The helical surface of prefoldin subunit 4 poses a mixed chemical problem. Amides, a hydroxyl and charged groups lie close to aromatic and aliphatic side chains, so a binder has to cover greasy surface without leaving buried polar groups unpaired. All structures and binding effects here are computed, not measured.

Target sequence: MASLVQRRMLSKADEEAADEVEVRREDQDKINRFSRLHQRELVLGDELSAKNKEKEELDDLSTELELADEDEKIQYKIGDAFFHVSVEQAQEMLEKATETLEEESTSLEDKLSSIREEMTKLKVDLYARFGKQINLET

Starting minibinder, 76 residues: SEAKRLLKEALRLIAEALAKAEELGAEELENRLSQIHFMVLIAAEIGDEEEQERVYREKMAAVEEIRRELEEIESQ

Backbone model:
């Protein structure tokens, strides 16, 4: 009860103090930049998620290949064509694909980290300008 | 929490609307969507469940109205 009452009083006082805060052009530019960064974050996050699923699939294939006889031929699809490769060739192809996925995942993670860092800075600035209004709306 | 999950899903819907507004050159609608987008994201991070539910209701109603306006612009 005391926490709720305290919150309401702070919210009401903050609302009265923030009635005069208006969105300036600099504020709108920061809001738009934040939104564009978030849109890019969503895209890159989905790409990273897809890469993680691919890595899981390659791990499963690696396990299956370890169980195969070394004399077996593995059917491999490239575009519309099928090729038969040895278990050894399939393992080498899988190792290279895994390495590529790791490099791409690391690049995506670095980009996401940079985007999130800029978003955090913008969020701090915008919250300082409009945080009282946000609290009052809640 | 369910309200937090809904707000996070809303962020994707708002991002889609923002992309459409940018494609159509609807700057005023883009600015409004960006402001809603920021408020939804903040509510998802720091709001309690009641605040999150209220923000979801109010802001998603505004988003749907803007989406209808964008569809009208696109059909012209």
């Amino acid at each position: 009860m005391a926490s709720l009452v305290q919150r309401r009083m702070l919210s009401k006082a903050d609302e009265e103090a923030a009635d005069e805060v208006e969105v300036r052009r600099e504020d709108q530019d920061k809001i738009n930049r934040f939104s564009r960064l978030h849109q890019r974050e969503l895209v890159l996050g989905d790409e990273l998620s897809a890469k993680n699923k691919e890595k899981e699939e390659l791990d499963d294939l690696s396990t299956e290949l370890e169980l195969a006889d070394e004399d077996e031929k593995i059917q491999y699809k490239i575009g519309d064509a099928f090729f038969h490769v040895s278990v050894e060739q399939a393992q080498e192809m899988l190792e290279k694909a895994t390495e590529t996925l790791e490099e791409e995942s690391t690049s995506l993670e670095d980009k996401l980290s940079s985007i999130r860092e800029e978003m955090t800075k913008l969020k701090v600035d915008l919250y300082a300008r409009f945080g009282k209004q946000i609290n009052l709306e809640t | 929490s369910e309200a937090k999950r809904l707000l996070k899903e809303a962020l994707r819907l708002i991002a889609e609307a923002l992309a459409k507004a940018e494609e159509l050159g609807a700057e005023e609608l883009e600015n409004r969507l960006s402001q809603i987008h920021f408020m939804v994201l903040i509510a998802a991070e720091i709001g309690d469940e009641e605040e999150q539910e209220r923000v979801y209701r109010e802001k998603m109603a505004a988003v749907e109205e803007i989406r209808r306006e964008l569809e009208e612009i696109e059909s012209q």

Each variant is built on the template, meaning the best design so far.

## Variant 1: positions 48 and 51

Per the model, glutamate in place of Asp48, with phenylalanine in place of Glu51, probably leaves recognition of the target intact. Loop position 48 has no lasting contact either way. On helix 3, the ring adds target Glu137 to the existing Thr138 contact, while a salt bridge elsewhere disappears. The template stays.

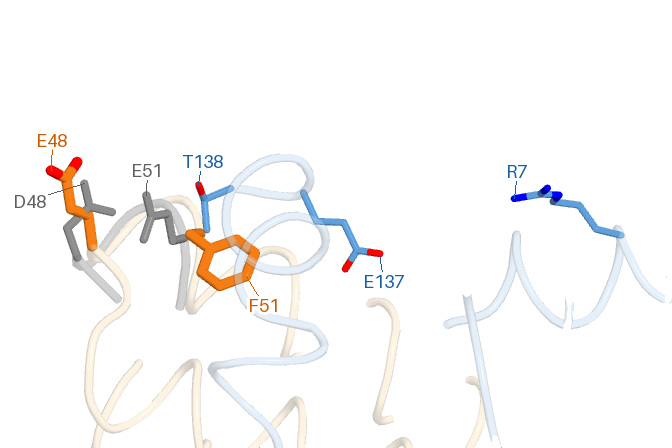
Phenylalanine for Glu51 and glutamate for Asp48 (old side chains gray, new orange), with target Arg7, Glu137 and Thr138 in blue. Dashes in these pictures mark polar contacts in a single prediction; some don't hold up in repeat predictions, and the text doesn't count them.

## Variant 2: position 31

The sequence containing glutamine in place of Asn31 is predicted to bind more loosely and is dropped. This helix 2 residue still rests against target Gln28 but loses its hydrogen bond to target Asn32. The extra methylene likely carries the amide past its partner.

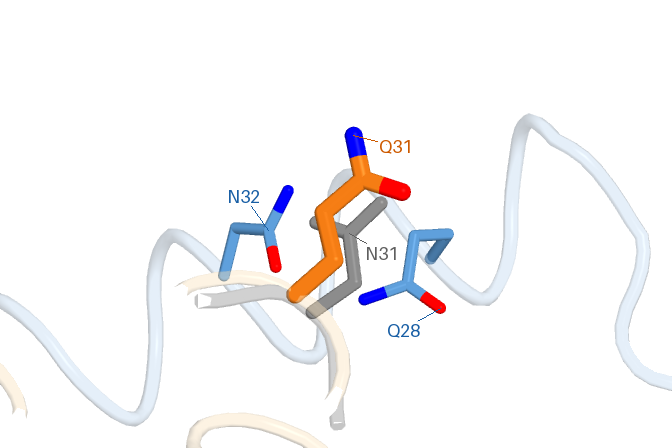
Glutamine for Asn31, with target Gln28 and Asn32.

## Variant 3: position 34

With asparagine in place of Ser34, predicted affinity rises. On helix 2, serine hydrogen-bonds to target Asn32 alone, whereas asparagine bonds to both Asn32 and Ser35, giving up contact with target Ile31. Satisfying two polar groups apparently outweighs the loss of helix 1 contacts from binder Arg12 and Leu18. This becomes the template.

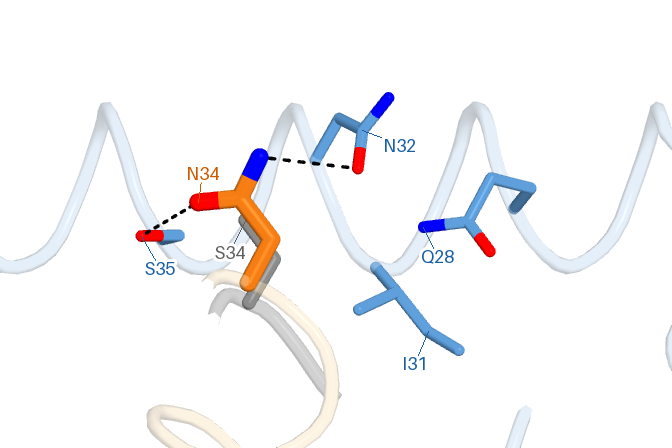
Asparagine for Ser34, with target Ile31, Asn32 and Ser35.

## Variant 4: positions 31 and 39

Glutamine in place of Asn31, with tyrosine in place of Met39, probably impairs recognition severely, per the model. Gln31 loses the hydrogen bonds to target Gln28 and Asn32, and the binder shifts. Neither residue at 39 makes stable contact. The damage fits variant 2, though tyrosine may contribute, and both are discarded.

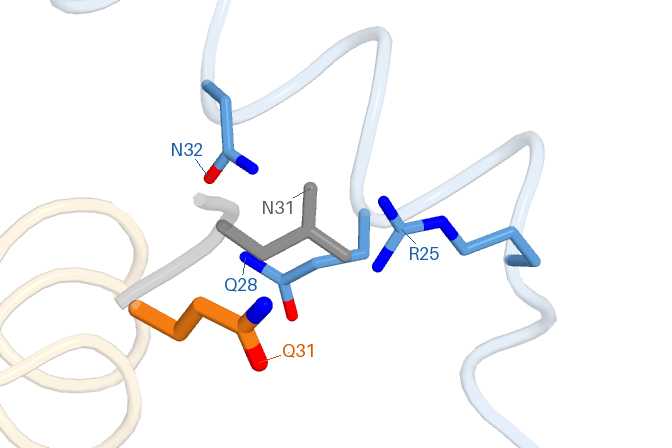
Glutamine for Asn31, with target Arg25, Gln28 and Asn32.

## Variant 5: positions 42 and 45

The sequence with phenylalanine in place of Ile42 and aspartate in place of Glu45 is computed to bind more tightly. Near the end of helix 2, Phe42 keeps contact with target Tyr127 and trades Lys123 for Gly131 and Ile134. Asp45 retains the salt bridge to target Lys123 and adds a hydrogen bond to Tyr127. Either the broader ring or the shorter acid could be responsible, and both enter the template.

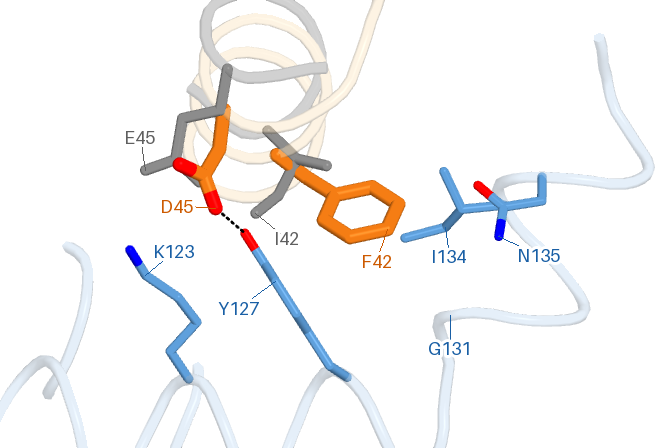
Phenylalanine for Ile42 and aspartate for Glu45, with target Lys123, Tyr127, Gly131 and Ile134.

## Variant 6: positions 35 and 51

With alanine in place of Gln35 and aspartate in place of Glu51, modelled affinity falls sharply, so neither is kept. From helix 2, Gln35 hydrogen-bonds to target Gln28 and lies against Ile31, while alanine only grazes Ile31. Position 51 stays disengaged, making the truncation the likelier cause.

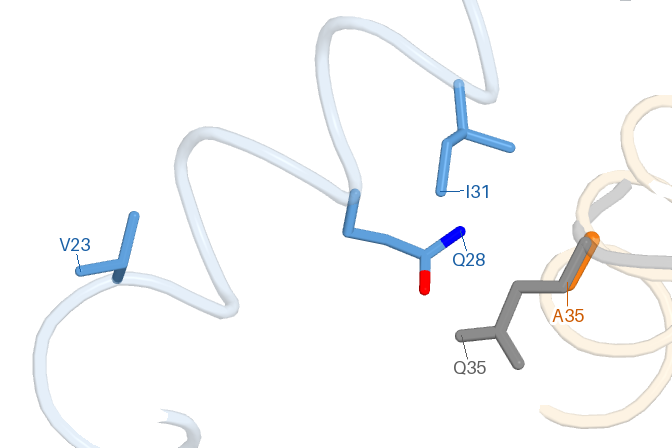
Alanine for Gln35, with target Val23, Gln28 and Ile31.

## Variant 7: positions 18 and 38

Per the model, isoleucine in place of Leu18, with tyrosine in place of Phe38, probably weakens recognition greatly. Position 18 on helix 1 remains marginal. Tyr38 keeps target Phe34 and Leu126 but loses Tyr127, which also loses its hydrogen bond with binder Asp45. A hydroxyl may be costly in this greasy patch, though it is never tested alone. The pair is dropped.

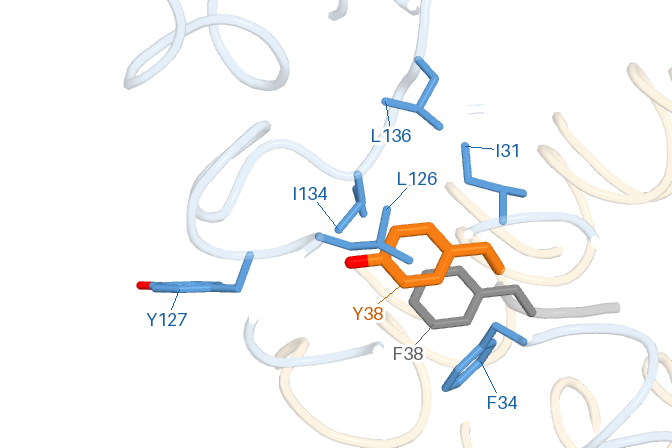
Tyrosine for Phe38, with target Phe34, Leu126 and Tyr127.

## Variant 8: positions 34 and 42

The sequence with leucine in place of both Asn34 and Phe42 is predicted to bind far more loosely and is set aside. Leu34 cannot hydrogen-bond to target Asn32 and Ser35, and binder Asn31 loses its bond to Asn32 too. Leu42 still reaches target Tyr127 and Ile134, so the broken polar network is the stronger suspect.

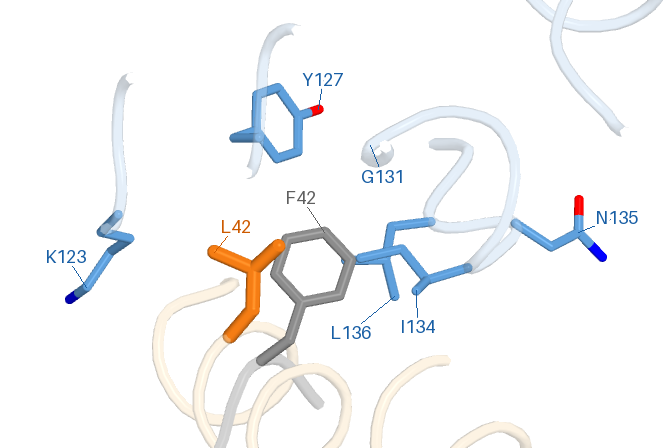
Leucine for Phe42, with target Lys123, Tyr127 and Ile134.

## Variant 9: positions 38 and 42

With alanine in place of Phe38 and methionine in place of Phe42, expected affinity stays about where it was. Ala38 retains only target Phe34, but Met42 picks up target Leu126, holds Tyr127 and Ile134, and gains a backbone hydrogen bond with Tyr127. Flexible methionine may compensate for the missing ring as the binder resettles. The template is unchanged.

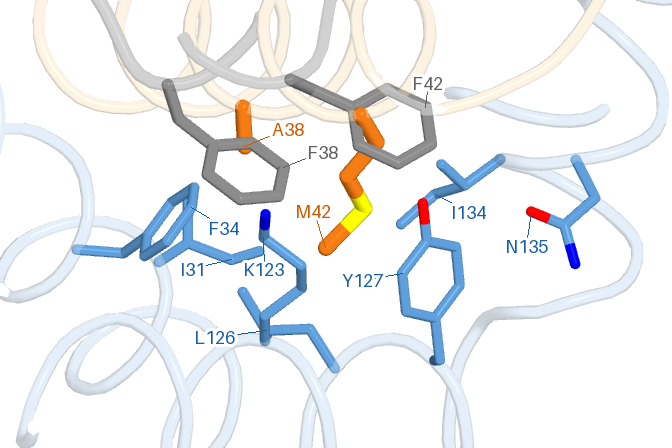
Methionine for Phe42 and alanine for Phe38, with target Phe34, Leu126, Tyr127 and Ile134.

## Variant 10: positions 18 and 37

The model suggests that glutamate in place of Leu18, with serine in place of His37, badly impairs recognition. Glu18 gains hydrogen bonds to target Ser35 and Gln39. Midway along helix 2, however, histidine both covers and hydrogen-bonds to target Ser35 and His38, which serine scarcely reaches. That loss probably dominates, and neither substitution is retained.

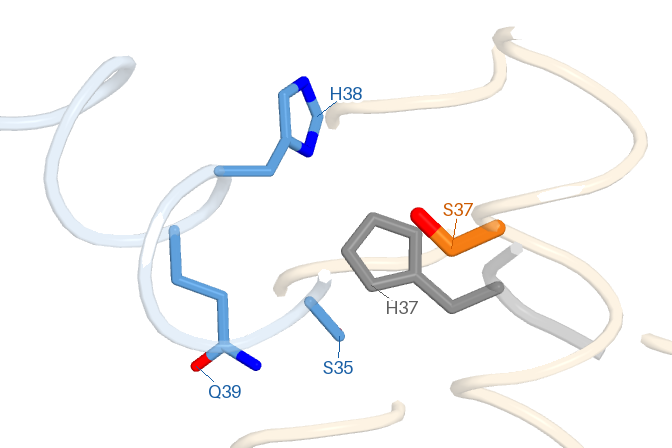
Serine for His37, with target Ser35, His38 and Gln39.

## Variant 11: position 35

The sequence containing methionine in place of Gln35 binds about as tightly in the prediction. Methionine gives up the hydrogen bond to target Gln28 but keeps Ile31 and reaches Val23. Nonpolar contact can apparently stand in for that bond, an option alanine lacks. The template keeps glutamine.

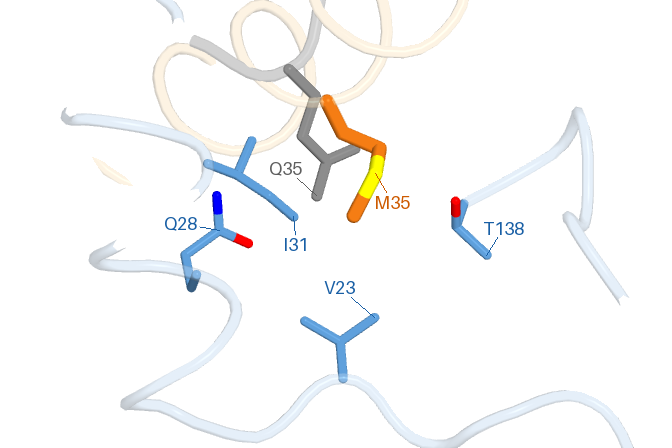
Methionine for Gln35, with target Val23, Gln28 and Ile31.

## Variant 12: position 54

With valine in place of Arg54, computed affinity holds roughly steady. Neither side chain at this helix 3 position engages the target consistently, which plausibly explains the indifference. Arginine stays.

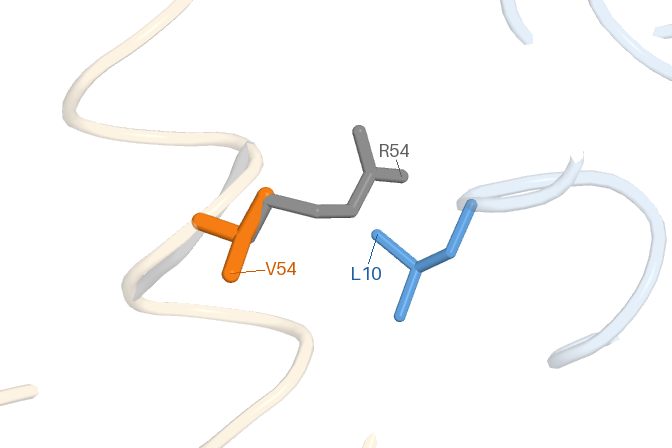
Valine for Arg54, with target Leu10 and the old binder overlaid on the new pose.

## Variant 13: positions 38 and 41

Per the model, methionine in place of Phe38, with valine in place of Leu41, probably enhances recognition. Met38 keeps target Leu126 and trades Phe34 and Tyr127 for Ile31. Val41 covers target Phe34 and His38, as leucine does. The binder shifts, and its Phe42 leaves target Gly131 while gaining Phe34, Lys123 and Leu126. Slimmer neighbors may let that ring seat better, though their contributions cannot be separated. Both join the template.

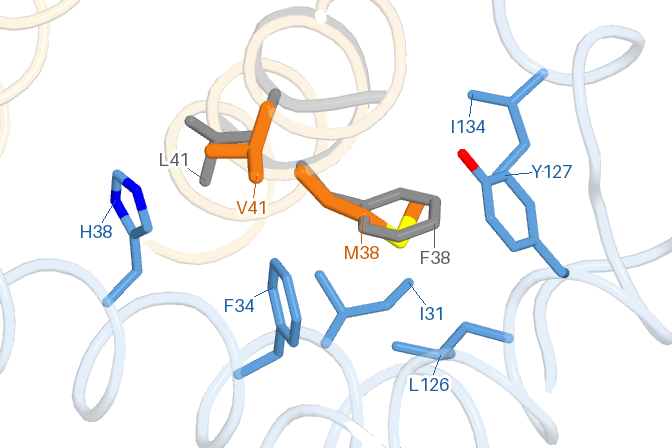
Methionine for Phe38 and valine for Leu41, with target Ile31, Phe34, His38 and Leu126.

## Variant 14: position 45

The sequence containing tyrosine in place of Asp45 is expected to bind more loosely and is dropped. Tyrosine touches and hydrogen-bonds to target Lys123, but the salt bridge and the bond to target Tyr127 are gone. A compact carboxylate seems to serve both partners better than a neutral ring.

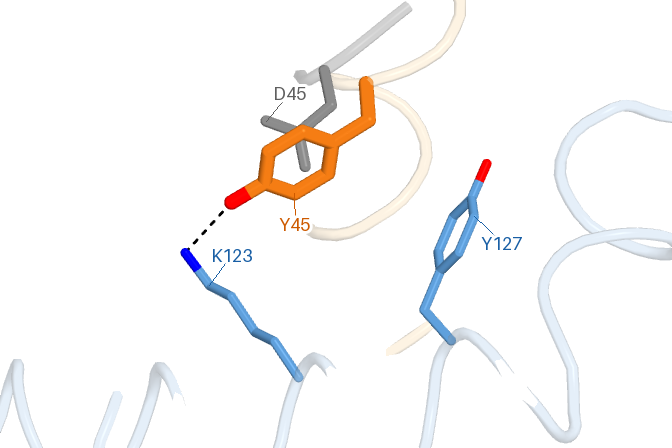
Tyrosine for Asp45, with target Lys123 and Tyr127.

## Variant 15: positions 11 and 58

With lysine in place of Leu11 and phenylalanine in place of Glu58, predicted affinity falls. Position 11 on helix 1 still meets target His38, and position 58 on helix 3 newly reaches target Glu137 and Thr138. These contacts do not explain the decline. The template stays.

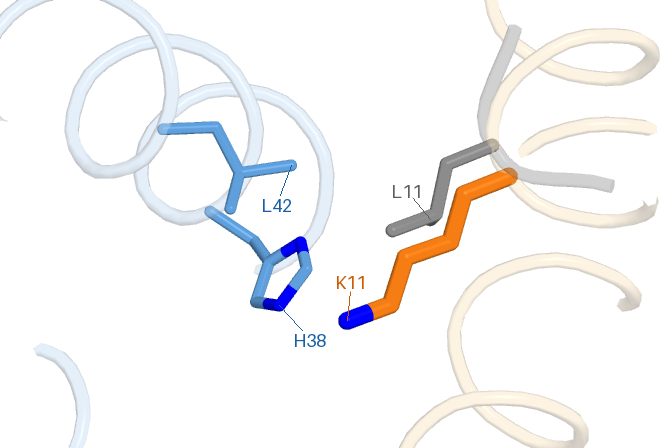
Lysine for Leu11, with target His38 and Leu42.

## Variant 16: position 34

Per the model, serine in place of Asn34 probably impairs recognition severely. This reversal removes the hydrogen bond to target Ser35, and renewed contacts from binder Arg12 and Leu18 fail to compensate. As in variant 3, bridging target Asn32 and Ser35 appears to matter more, and asparagine remains.

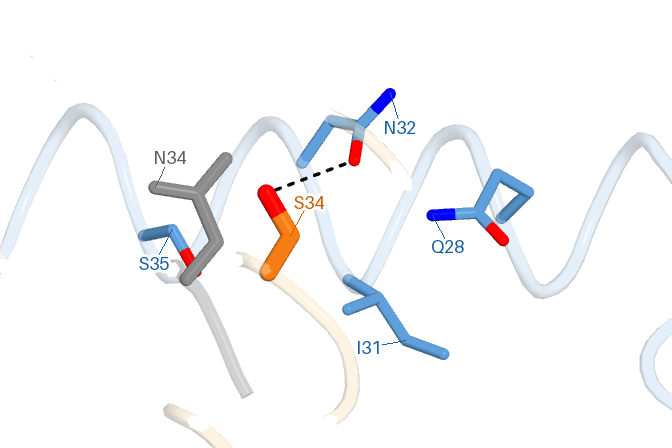
Serine for Asn34, with target Ile31, Asn32 and Ser35.

## Variant 17: positions 32 and 59

The sequence with phenylalanine in place of Arg32 and glutamine in place of Lys59 is modelled to bind with much the same tightness. Neither original residue holds the target, nor does Gln59. Phe32 finds target Leu4 and Val5, outside the main site, with no evident benefit. Neither is adopted.

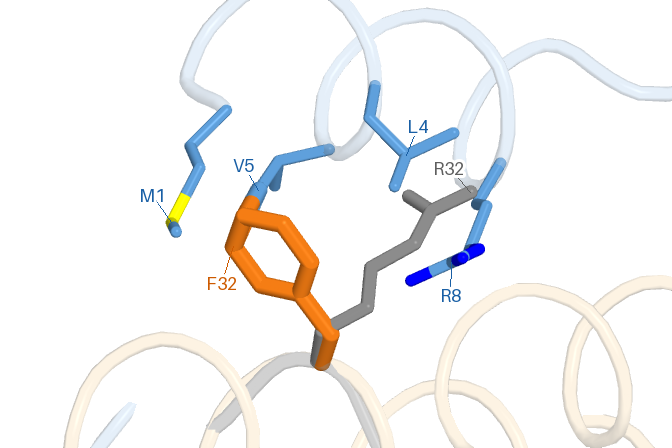
Phenylalanine for Arg32, with target Leu4 and Val5 and the old binder overlaid on the new pose.

## What the target wants

The best design is variant 13, predicted to bind far better than the start, with a confidently modelled interface. It carries Asn34, Met38, Val41, Phe42 and Asp45, all on helix 2.

Final sequence: SEAKRLLKEALRLIAEALAKAEELGAEELENRLNQIHMMVVFAADIGDEEEQERVYREKMAAVEEIRRELEEIESQ

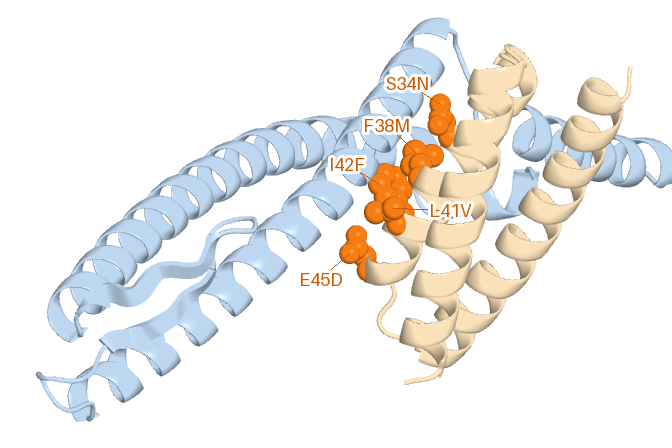
The final complex, with the target pale blue, the binder pale orange and the substituted side chains as orange spheres.

The predictions favor a helix with three chemical zones. First comes a polar network: binder Asn31 pairs with target Gln28 and Asn32, binder Asn34 bridges target Asn32 and Ser35, and binder His37 links target Ser35 and His38. Position 35 appears to need reach, which glutamine or methionine supplies.

Next, binder Met38, Val41 and Phe42 cover the hydrophobic patch around target Ile31, Phe34, Leu126 and Tyr127. Choose these together, since their joint fit seems to count for more than bulk. Finally, a short acid at 45 engages both target Lys123 and Tyr127.

The predictions argue against glutamine at 31, serine at 34 and tyrosine at 45. Paired substitutions also warn, less firmly, against leucine at 34, very small residues at 35 or 37, and tyrosine at 38. Extra aromatic contacts at peripheral positions 32, 51 and 58 bring no predicted gain in these variants.